User: The target is a bacterial Cupin type-2 domain-containing protein: MVIDWSKLPAVPGMRPGSVRRGICADQISAVQIEVAADAEFDGKTHWHEHEQILVVVSGFCKIVIDGQTMTARQGDLVFFPSKSRHAVIGTGPEGCVYYELFAPARPDQLPGWVGSSPLRFD

The starting nanobody is: EVQLVESGGGLVQPGGSLTLSCAASGSLSDFYGIAWYRQAPGKKRELVAGIVLPAFTFYMDSVKGRFTISRDNAKNSVYLQMNSLRAEDTAVYYCAAILLYSDGELYWGQGTLVTVSS

Predicted starting complex, target first:
């Protein structure tokens, strides 16, 4: 089946200036994140048990993983190992769009979630 | 405007089964998803299970293997089959829906009481 992201509910993402849309299956989940050029980044890293993949769809984003800063551009795939300390910490003048995939699934990212976030902070 | 009506709640013994129904006033094809929540006395409302477009289902750990969510598009209804019921499953059960092309606003039913008691 093909998912049309434009039909899915748009909710505020993790940071001001971002929008999240998502789906969640039993073992895997996926979200689309749209980051405005003027989005605010606090630089705070987080971690979780989930393995995570980020795929840049347009623009670029600046990412930190375990203290290493990198830039990911359209078509790049970024892997976040389980328990890695990571964050998206910046974007370009046009903003960016990226997908994130999680295993195991993250229903906490769906609209309607009630409960604690699985995100951990040092 | 979405209206949801739950039914099927009642009193059941531990180990028993119940089927809850959630009937929607409109077509299920307009929905991003429909989920079941529950609220036990003195506790916060919690998510139980959901079905998200087109047919992705998920369950909280406390109900996996015992509960099954399903939908019937012809009847504009979503069902929660609850098996192997336990005292801790006692709660008011609510269905809630989210529309496609929305900001994630939840539309709630009125709830149906499930009591698991010997």
């Amino acid at each position: 089946m093909v998912i049309d992201w434009s039909k899915l509910p748009a909710v505020p993402g993790m940071r001001p200036g971002s929008v999240r849309r998502g789906i969640c299956a039993d073992q895997i989940s996926a979200v689309q994140i749209e980051v405005a050029a003027d989005a605010e980044f606090d630089g705070k890293t987080h971690w979780h048990e989930h393995e995570q993949i980020l795929v840049v769809v347009s623009g670029f984003c600046k990412i930190v993983i375990d203290g290493q800063t990198m830039t990911a551009r359209q078509g790049d795939l970024v892997f976040f190992p389980s328990k890695s300390r990571h964050a998206v910490i910046g974007t370009g003048p046009e903003g960016c769009v990226y997908y994130e995939l999680f295993a195991p699934a993250r229903p906490d990212q769906l609209p309607g979630w009630v409960g604690s976030s699985p995100l951990r902070f040092d | 405007e979405v209206q949801l009506v739950e039914s099927g709640g009642g009193l059941v013994q531990p180990g028993g089964s119940l089927t809850l129904s959630c009937a929607a006033s409109g077509s299920l094809s307009d929905f991003y998803g429909i989920a079941w929540y529950r609220q036990a006395p003195g506790k916060k409302r919690e998510l139980v299970a959901g079905i998200v477009l087109p047919a992705f289902t998920f369950y909280m750990d406390s109900v996996k293997g015992r509960f099954t969510i399903s939908r019937d598009n012809a009847k504009n209804s979503v069902y929660l089959q609850m098996n192997s019921l336990r005292a801790e499953d006692t709660a008011v059960y609510y269905c809630a829906a989210i529309l496609l092309y929305s900001d994630g606003e939840l539309y709630w039913g009125q709830g149906t009481l499930v009591t698991v008691s010997s």

Expert: All structures and effects of edits described here are inferred from computed predictions, not measured.

User: Numbering each chain sequentially, the first step is Leu100Gly in the binder's CDR3, where leucine rests against target Lys7. Does it weaken or strengthen binding?

Expert: It weakens predicted binding greatly. The variant cannot be placed reliably on the target, so its contacts are unknown. Glycine removes the side chain that meets Lys7 and may also loosen the loop. The starting design remains the parent sequence.

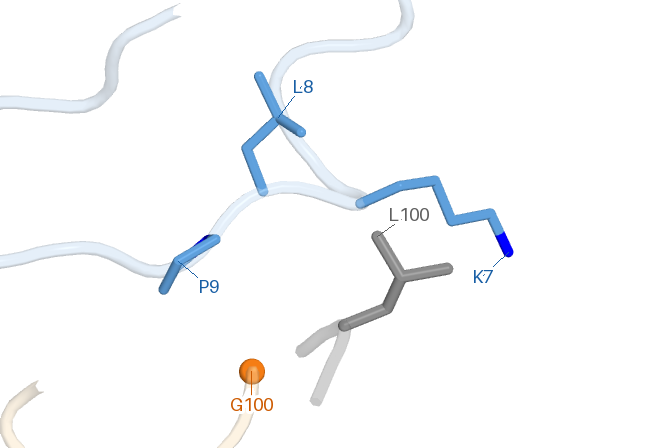
Leu100Gly near target Lys7, Leu8 and Pro9, with the old side chain in gray, the new residue in orange and target residues in blue. Only one of the repeated predictions is pictured each time, with dashes for its possible hydrogen bonds; the text goes by what most predictions agree on, which may be fewer bonds.

User: Binder Tyr32 in CDR1 touches target Leu8, Pro9 and Pro111 and hydrogen-bonds to the Gly22 backbone. Ile98 in CDR3 touches the same prolines. Would ordering Tyr32Val with Ile98Phe give me a better binder?

Expert: No, a far worse one is predicted, and neither edit is kept. No trustworthy arrangement of the complex emerges. Valine lacks tyrosine's ring and hydroxyl, and phenylalanine may crowd the prolines, but this step cannot separate those effects.

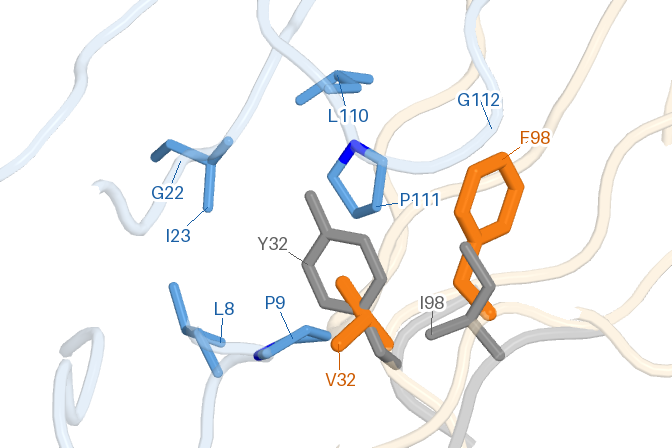
Tyr32Val and Ile98Phe, laid onto the earlier design's pose, near target Leu8, Pro9, Gly22 and Pro111.

User: Binder Phe31 in CDR1 has no consistent contact with the target. Does Phe31Tyr reduce binding?

Expert: No, it greatly increases predicted binding and joins the parent sequence. Tyr31 makes no lasting contact either, but in CDR2, Val52 now meets target Ile23, and binder Leu53 meets target Met1 and Leu8. The added hydroxyl may act indirectly, by changing how the loops settle.

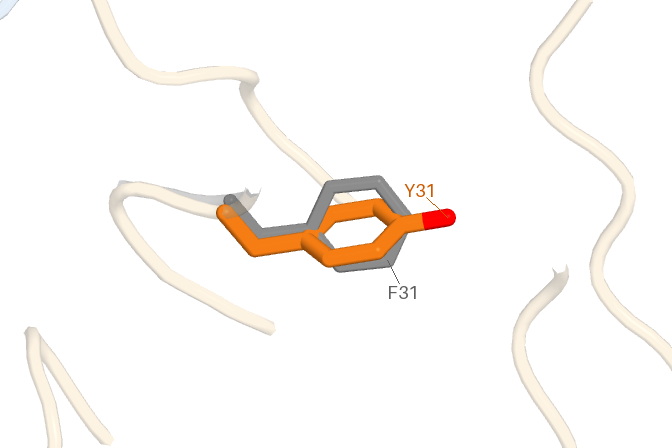
Phe31Tyr, with no target residue close enough to be drawn.

User: Binder Leu99 in CDR3 only grazes target Pro9. Is Leu99Tyr deleterious to binding?

Expert: Yes, it is predicted to be severely deleterious, so leucine stays. Tyrosine also just grazes Pro9, and the contacts do not explain the loss.

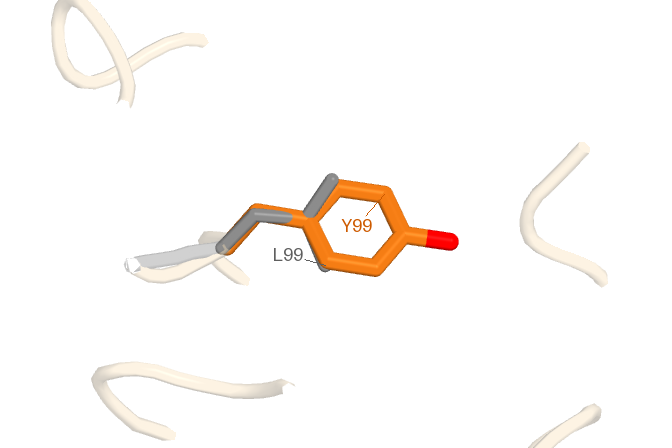
Leu99Tyr, with no target residue near enough to show.

User: Binder Pro54 in CDR2 lies against target Met1. Up, down or flat: binding after Pro54Glu?

Expert: Up, according to the prediction, and Glu54 is carried forward. It still lies against Met1, so no new partner accounts for the gain. Proline restricts the backbone, and replacing it may let the loop sit more comfortably.

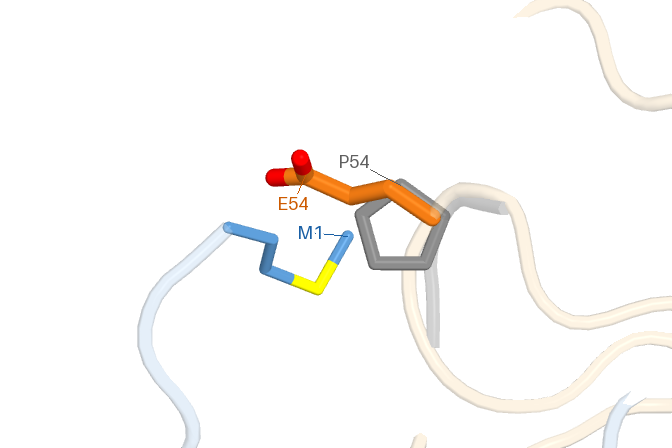
Pro54Glu beside target Met1.

User: Binder Leu100 and Tyr101 both touch target Lys7, and Tyr101 also shares a backbone hydrogen bond with it. Does Leu100Tyr with Tyr101Asp gain or lose affinity compared with the parent sequence?

Expert: It loses predicted affinity, and both edits are dropped. Tyr100 reaches target Lys7 and Leu8, while Asp101 keeps the hydrogen bond but not the packing. Binder Leu53 trades target Leu8 for Ile23, and binder Glu54 leaves target Met1. A ring along lysine's hydrocarbon stem may be worth more than an opposite charge nearby, though either edit could be responsible.

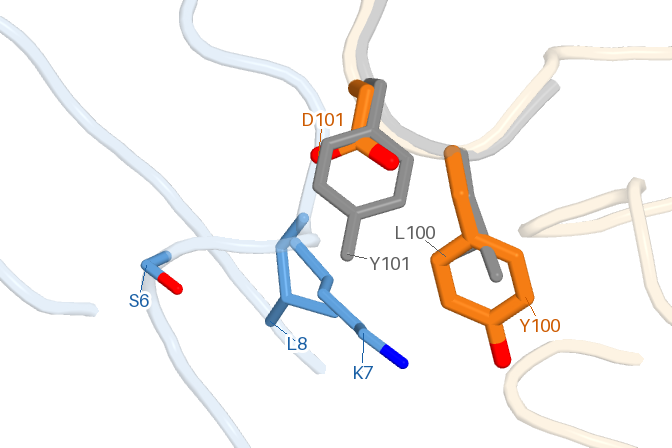
Leu100Tyr and Tyr101Asp near target Ser6, Lys7 and Leu8.

User: Binder Thr57 in CDR2 forms a backbone-to-backbone hydrogen bond with target Asp26. Does Thr57Arg weaken or strengthen binding?

Expert: Neither; predicted binding is steady, and threonine stays. Arginine keeps the same bond and adds no salt bridge to Asp26. The side chain probably matters little because the main chain makes the contact.

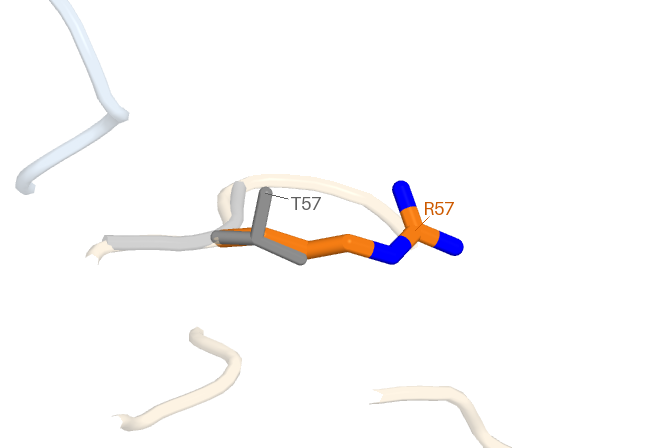
Thr57Arg, with no target residue close enough to be drawn.

User: The backbone of binder Ser102 in CDR3 hydrogen-bonds to that of target Ala10. Would ordering Ser102Trp give me a better binder than I have now?

Expert: No, expect a much worse one, so serine is retained. Tryptophan presses against target Pro9, Val11 and Pro111, but the Ala10 bond disappears, as does the bond from framework Tyr37 to the target's Gly112 backbone. Binder Leu53 and Ile98 lose target Met1 and Pro9 respectively, although binder Tyr32 gains target Leu110. The bulky ring seems to displace the binder, adding nonpolar contact at the cost of hydrogen bonds.

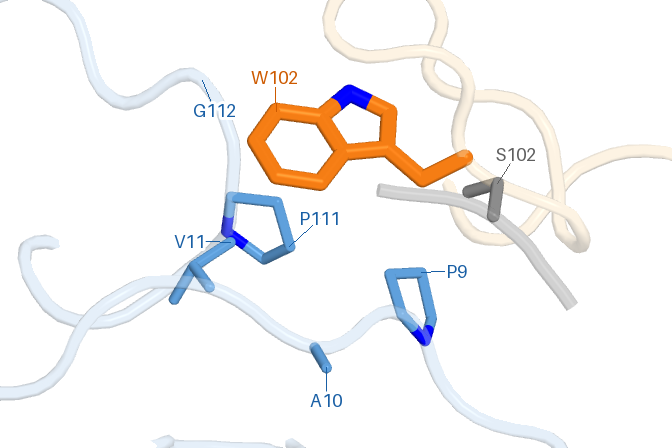
Ser102Trp among target Pro9, Ala10, Val11, Pro111 and Gly112.

User: Binder Asp103 in CDR3 brushes target Pro9, Ala10 and Val11. Does Asp103Asn reduce binding?

Expert: No, modelled binding holds, and the parent sequence is unchanged. Asparagine brushes the same residues, which suggests that charge counts for little at this uncharged edge of the site.

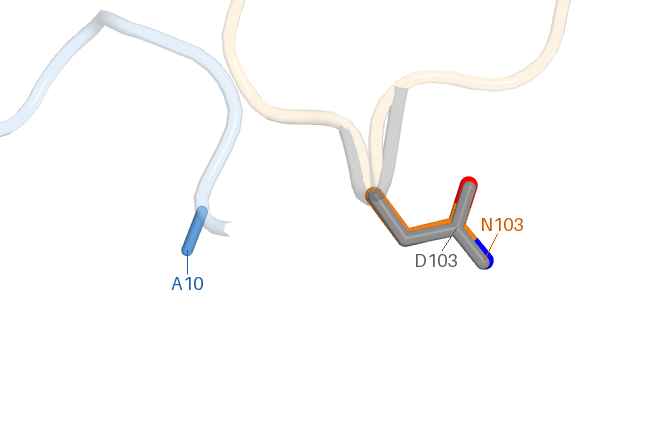
Asp103Asn beside target Ala10.

User: Binder Glu54 sits against target Met1. Is Glu54Leu deleterious?

Expert: No, it is predicted to be neutral, and glutamate stays. Leucine has no stable target contact, while neighbouring Leu53 picks up target Ile3. Since such different side chains fare alike, the earlier gain probably owes more to removing proline than to adding a charge.

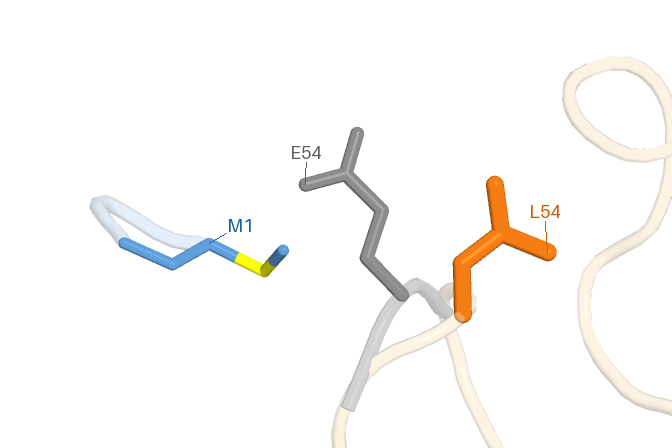
Glu54Leu near target Met1.

User: Binder Ile98 contacts target Pro9 and Pro111. Is binding up, down or flat after Ile98Val?

Expert: Flat in the prediction, so isoleucine remains. The shorter valine keeps Pro9 and loses Pro111, which binder Leu106 in CDR3 now touches. That may make up for the missing carbon.

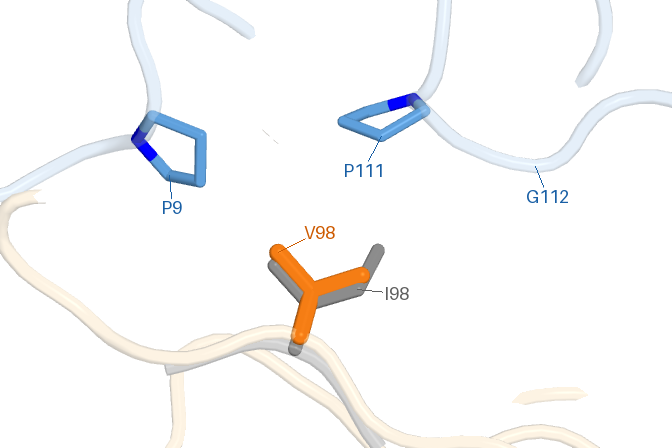
Ile98Val near target Pro9, Pro111 and Gly112.

User: In CDR2, Val52 touches target Ile23, and binder Phe56 touches target Met1, Ile3, Ile23 and Ala25. Explain whether Val52Ile with Phe56Leu gains or loses affinity.

Expert: It gains predicted affinity, and both edits enter the parent sequence. Ile52 reaches target Cys24 and Leu110 as well as Ile23, while Leu56 keeps Met1 and Ile23. Binder Leu53 gains target Ile3, and binder Glu54 loses target Met1. Shifting bulk from position 56 to 52 may fit this hydrophobic patch better, but neither edit can be credited alone.

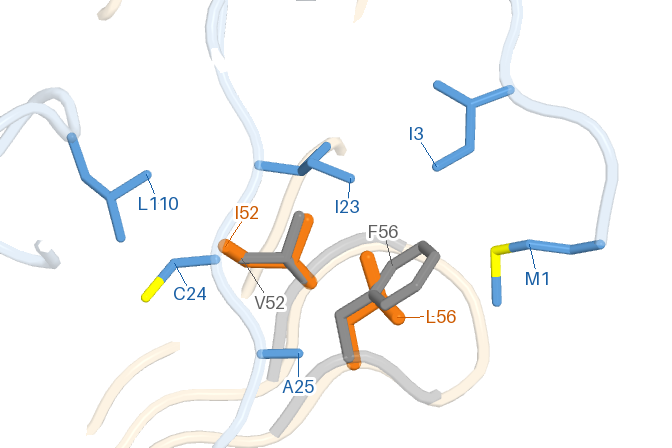
Val52Ile and Phe56Leu among target Met1, Ile3, Ile23, Cys24, Ala25 and Leu110.

User: Binder Tyr32 still lies against target Leu8, Pro9 and Pro111 and bonds to the Gly22 backbone. Does Tyr32Leu weaken or strengthen binding?

Expert: It weakens computed binding, so tyrosine stays. Leucine holds only Pro9, and the hydrogen bond is gone. Binder Ile52 also loses target Ile23, and binder Leu53 loses target Ile3 and Leu8. Hydrophobicity alone appears insufficient here: tyrosine offers both a broad ring for the prolines and a polar tip.

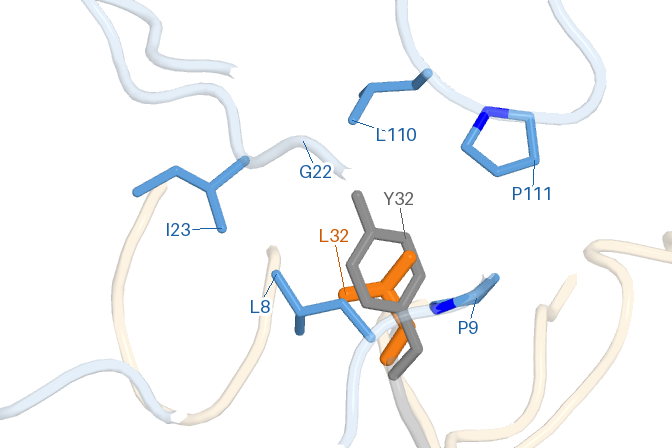
Tyr32Leu near target Leu8, Pro9, Gly22 and Pro111.

User: Binder Leu56 meets target Met1 and Ile23. Would ordering Leu56Met give me a better binder?

Expert: No, an equivalent one is predicted, and leucine is kept. Methionine retains Ile23 and exchanges Met1 for target Ile3 and Ala25. This nonpolar surface seems to accept either aliphatic shape.

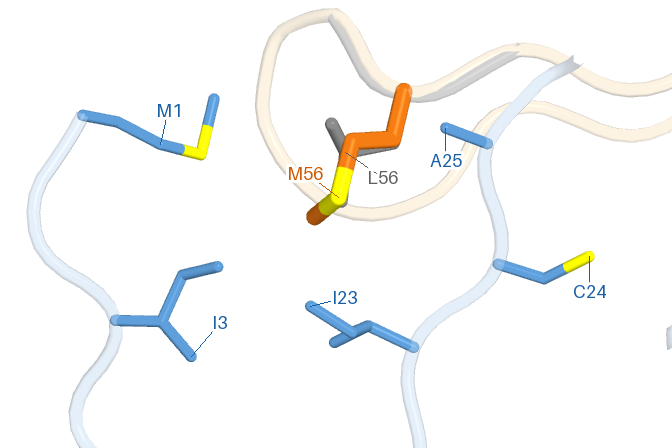
Leu56Met near target Met1, Ile3, Ile23 and Ala25.

User: Binder Ile52 nestles against target Ile23, Cys24 and Leu110. Does Ile52Met reduce binding?

Expert: No, binding is expected to hold, and the parent sequence keeps isoleucine. Methionine covers the same residues, which may be why it is tolerated. Elsewhere, binder Leu53 loses target Leu8, binder Ile98 loses target Pro9, and binder Ser102 loses its bond to target Ala10. Losing that bond is therefore unlikely to explain the Ser102Trp result by itself.

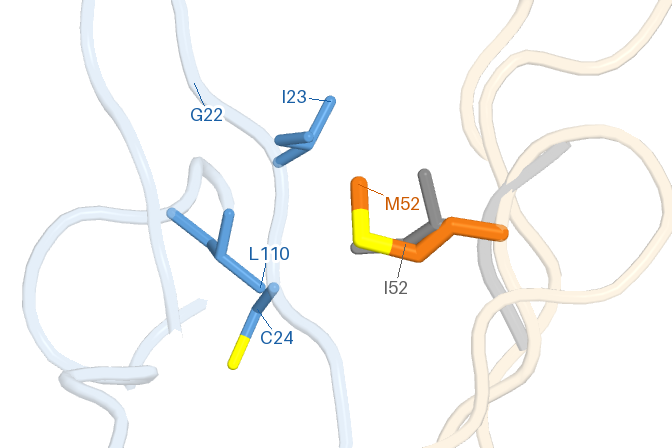
Ile52Met beside target Gly22, Ile23, Cys24 and Leu110.

User: The next step pairs Tyr32His with Tyr101Phe. Binder Tyr32 engages target Leu8, Pro9, Gly22 and Pro111, and binder Tyr101 engages target Lys7. Is the pair deleterious?

Expert: Yes, it is deleterious in the prediction and is not carried forward. His32 keeps Leu8, Pro9 and the Gly22 hydrogen bond but misses Pro111. Phe101 preserves both the packing and the backbone bond with Lys7. Binder Leu100 gains target Leu8, while binder Ile52 and Leu53 lose target Cys24 and Ile3 respectively. The smaller ring at 32 is the likelier cause, though the edits are not tested separately.

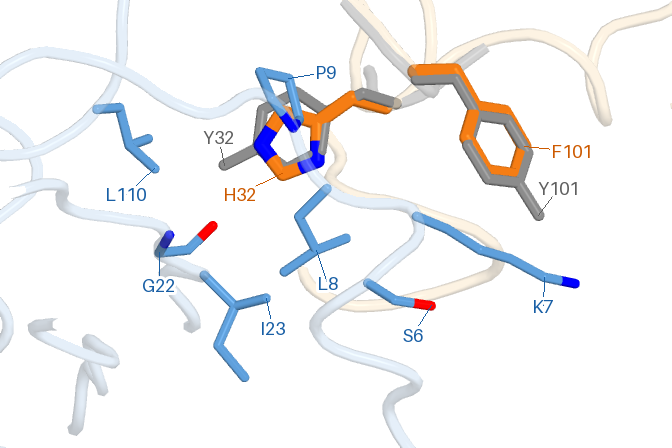
Tyr32His and Tyr101Phe near target Lys7, Leu8, Pro9 and Gly22.

User: Back to binder Leu56, against target Met1 and Ile23. Up, down or flat: binding after Leu56Tyr?

Expert: Down, as modelled, so leucine stays. Tyrosine touches target Met1, Ile3 and Ala25, and binder Glu54 regains Met1, but position 56 loses target Ile23. Phenylalanine, leucine and methionine all reach Ile23, so the longer, polar-tipped ring may sit poorly on this patch.

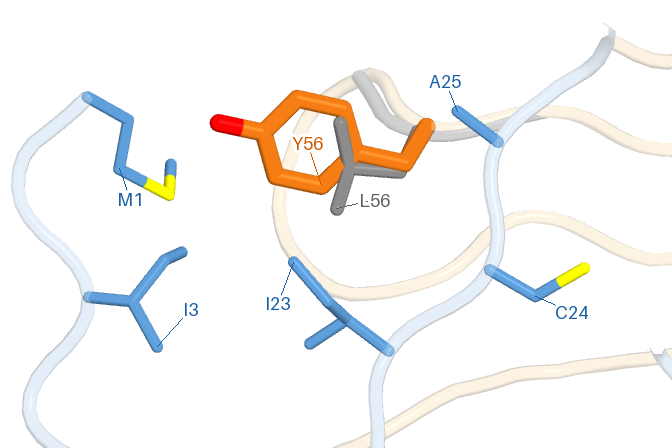
Leu56Tyr near target Met1, Ile3, Ile23 and Ala25.

User: Binder Thr57 still shares its backbone bond with target Asp26. With Ile52 and Leu56 now present, does Thr57Arg gain or lose affinity compared with the parent sequence?

Expert: Neither; predicted affinity is conserved, and threonine remains. The bond persists, again suggesting that this contact depends on the main chain.

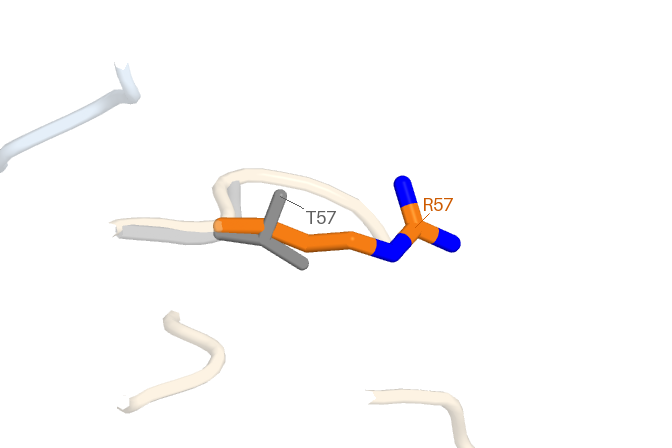
Thr57Arg, with no target residue near enough to show.

User: Which design ranks highest overall?

Expert: The one carrying Phe31Tyr, Val52Ile, Pro54Glu and Phe56Leu, which has a confidently modelled interface and is predicted to bind far better than the start: EVQLVESGGGLVQPGGSLTLSCAASGSLSDYYGIAWYRQAPGKKRELVAGIILEALTFYMDSVKGRFTISRDNAKNSVYLQMNSLRAEDTAVYYCAAILLYSDGELYWGQGTLVTVSS

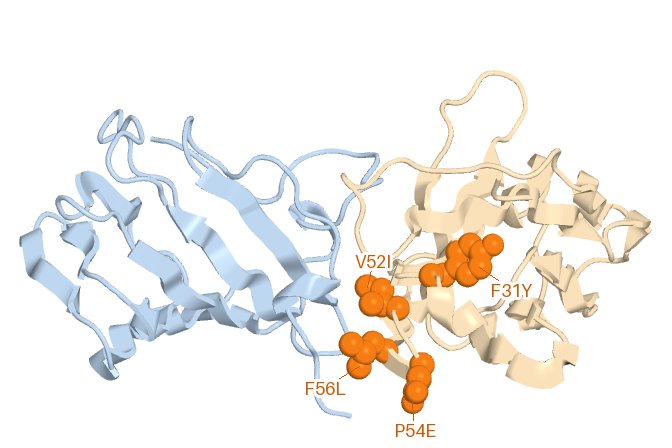
The whole final complex, with the target in pale blue, the binder in pale orange and the side chains that differ from the start as orange spheres.

User: What does this target want from a binder?

Expert: The predictions favor closely fitted nonpolar side chains, together with hydrogen bonds to the target's backbone. In CDR1, they prefer tyrosine at 32, spanning target Leu8, Pro9 and Pro111 and bonding to Gly22. They also prefer tyrosine to phenylalanine at 31, apparently for an indirect effect.

In CDR2, they favor isoleucine or methionine at 52 and leucine or methionine at 56, both on target Ile23, with binder Leu53 against the target's N-terminal residues. Position 54 accepts glutamate or leucine, and 57 bonds through its backbone as either threonine or arginine.

In CDR3, they favor isoleucine or valine at 98 by target Pro9, leucine at 99, Leu100 and Tyr101 against target Lys7, and a small serine at 102. Binder Tyr37, Leu47, Phe58, Met60 and Leu106 cover the target's stretch from Pro107 to Val114, though no edit tests them.

The edits to avoid, by these predictions, are proline at 54, glycine at 100, a smaller side chain at 32, tyrosine at 56 or 99, and tryptophan at 102.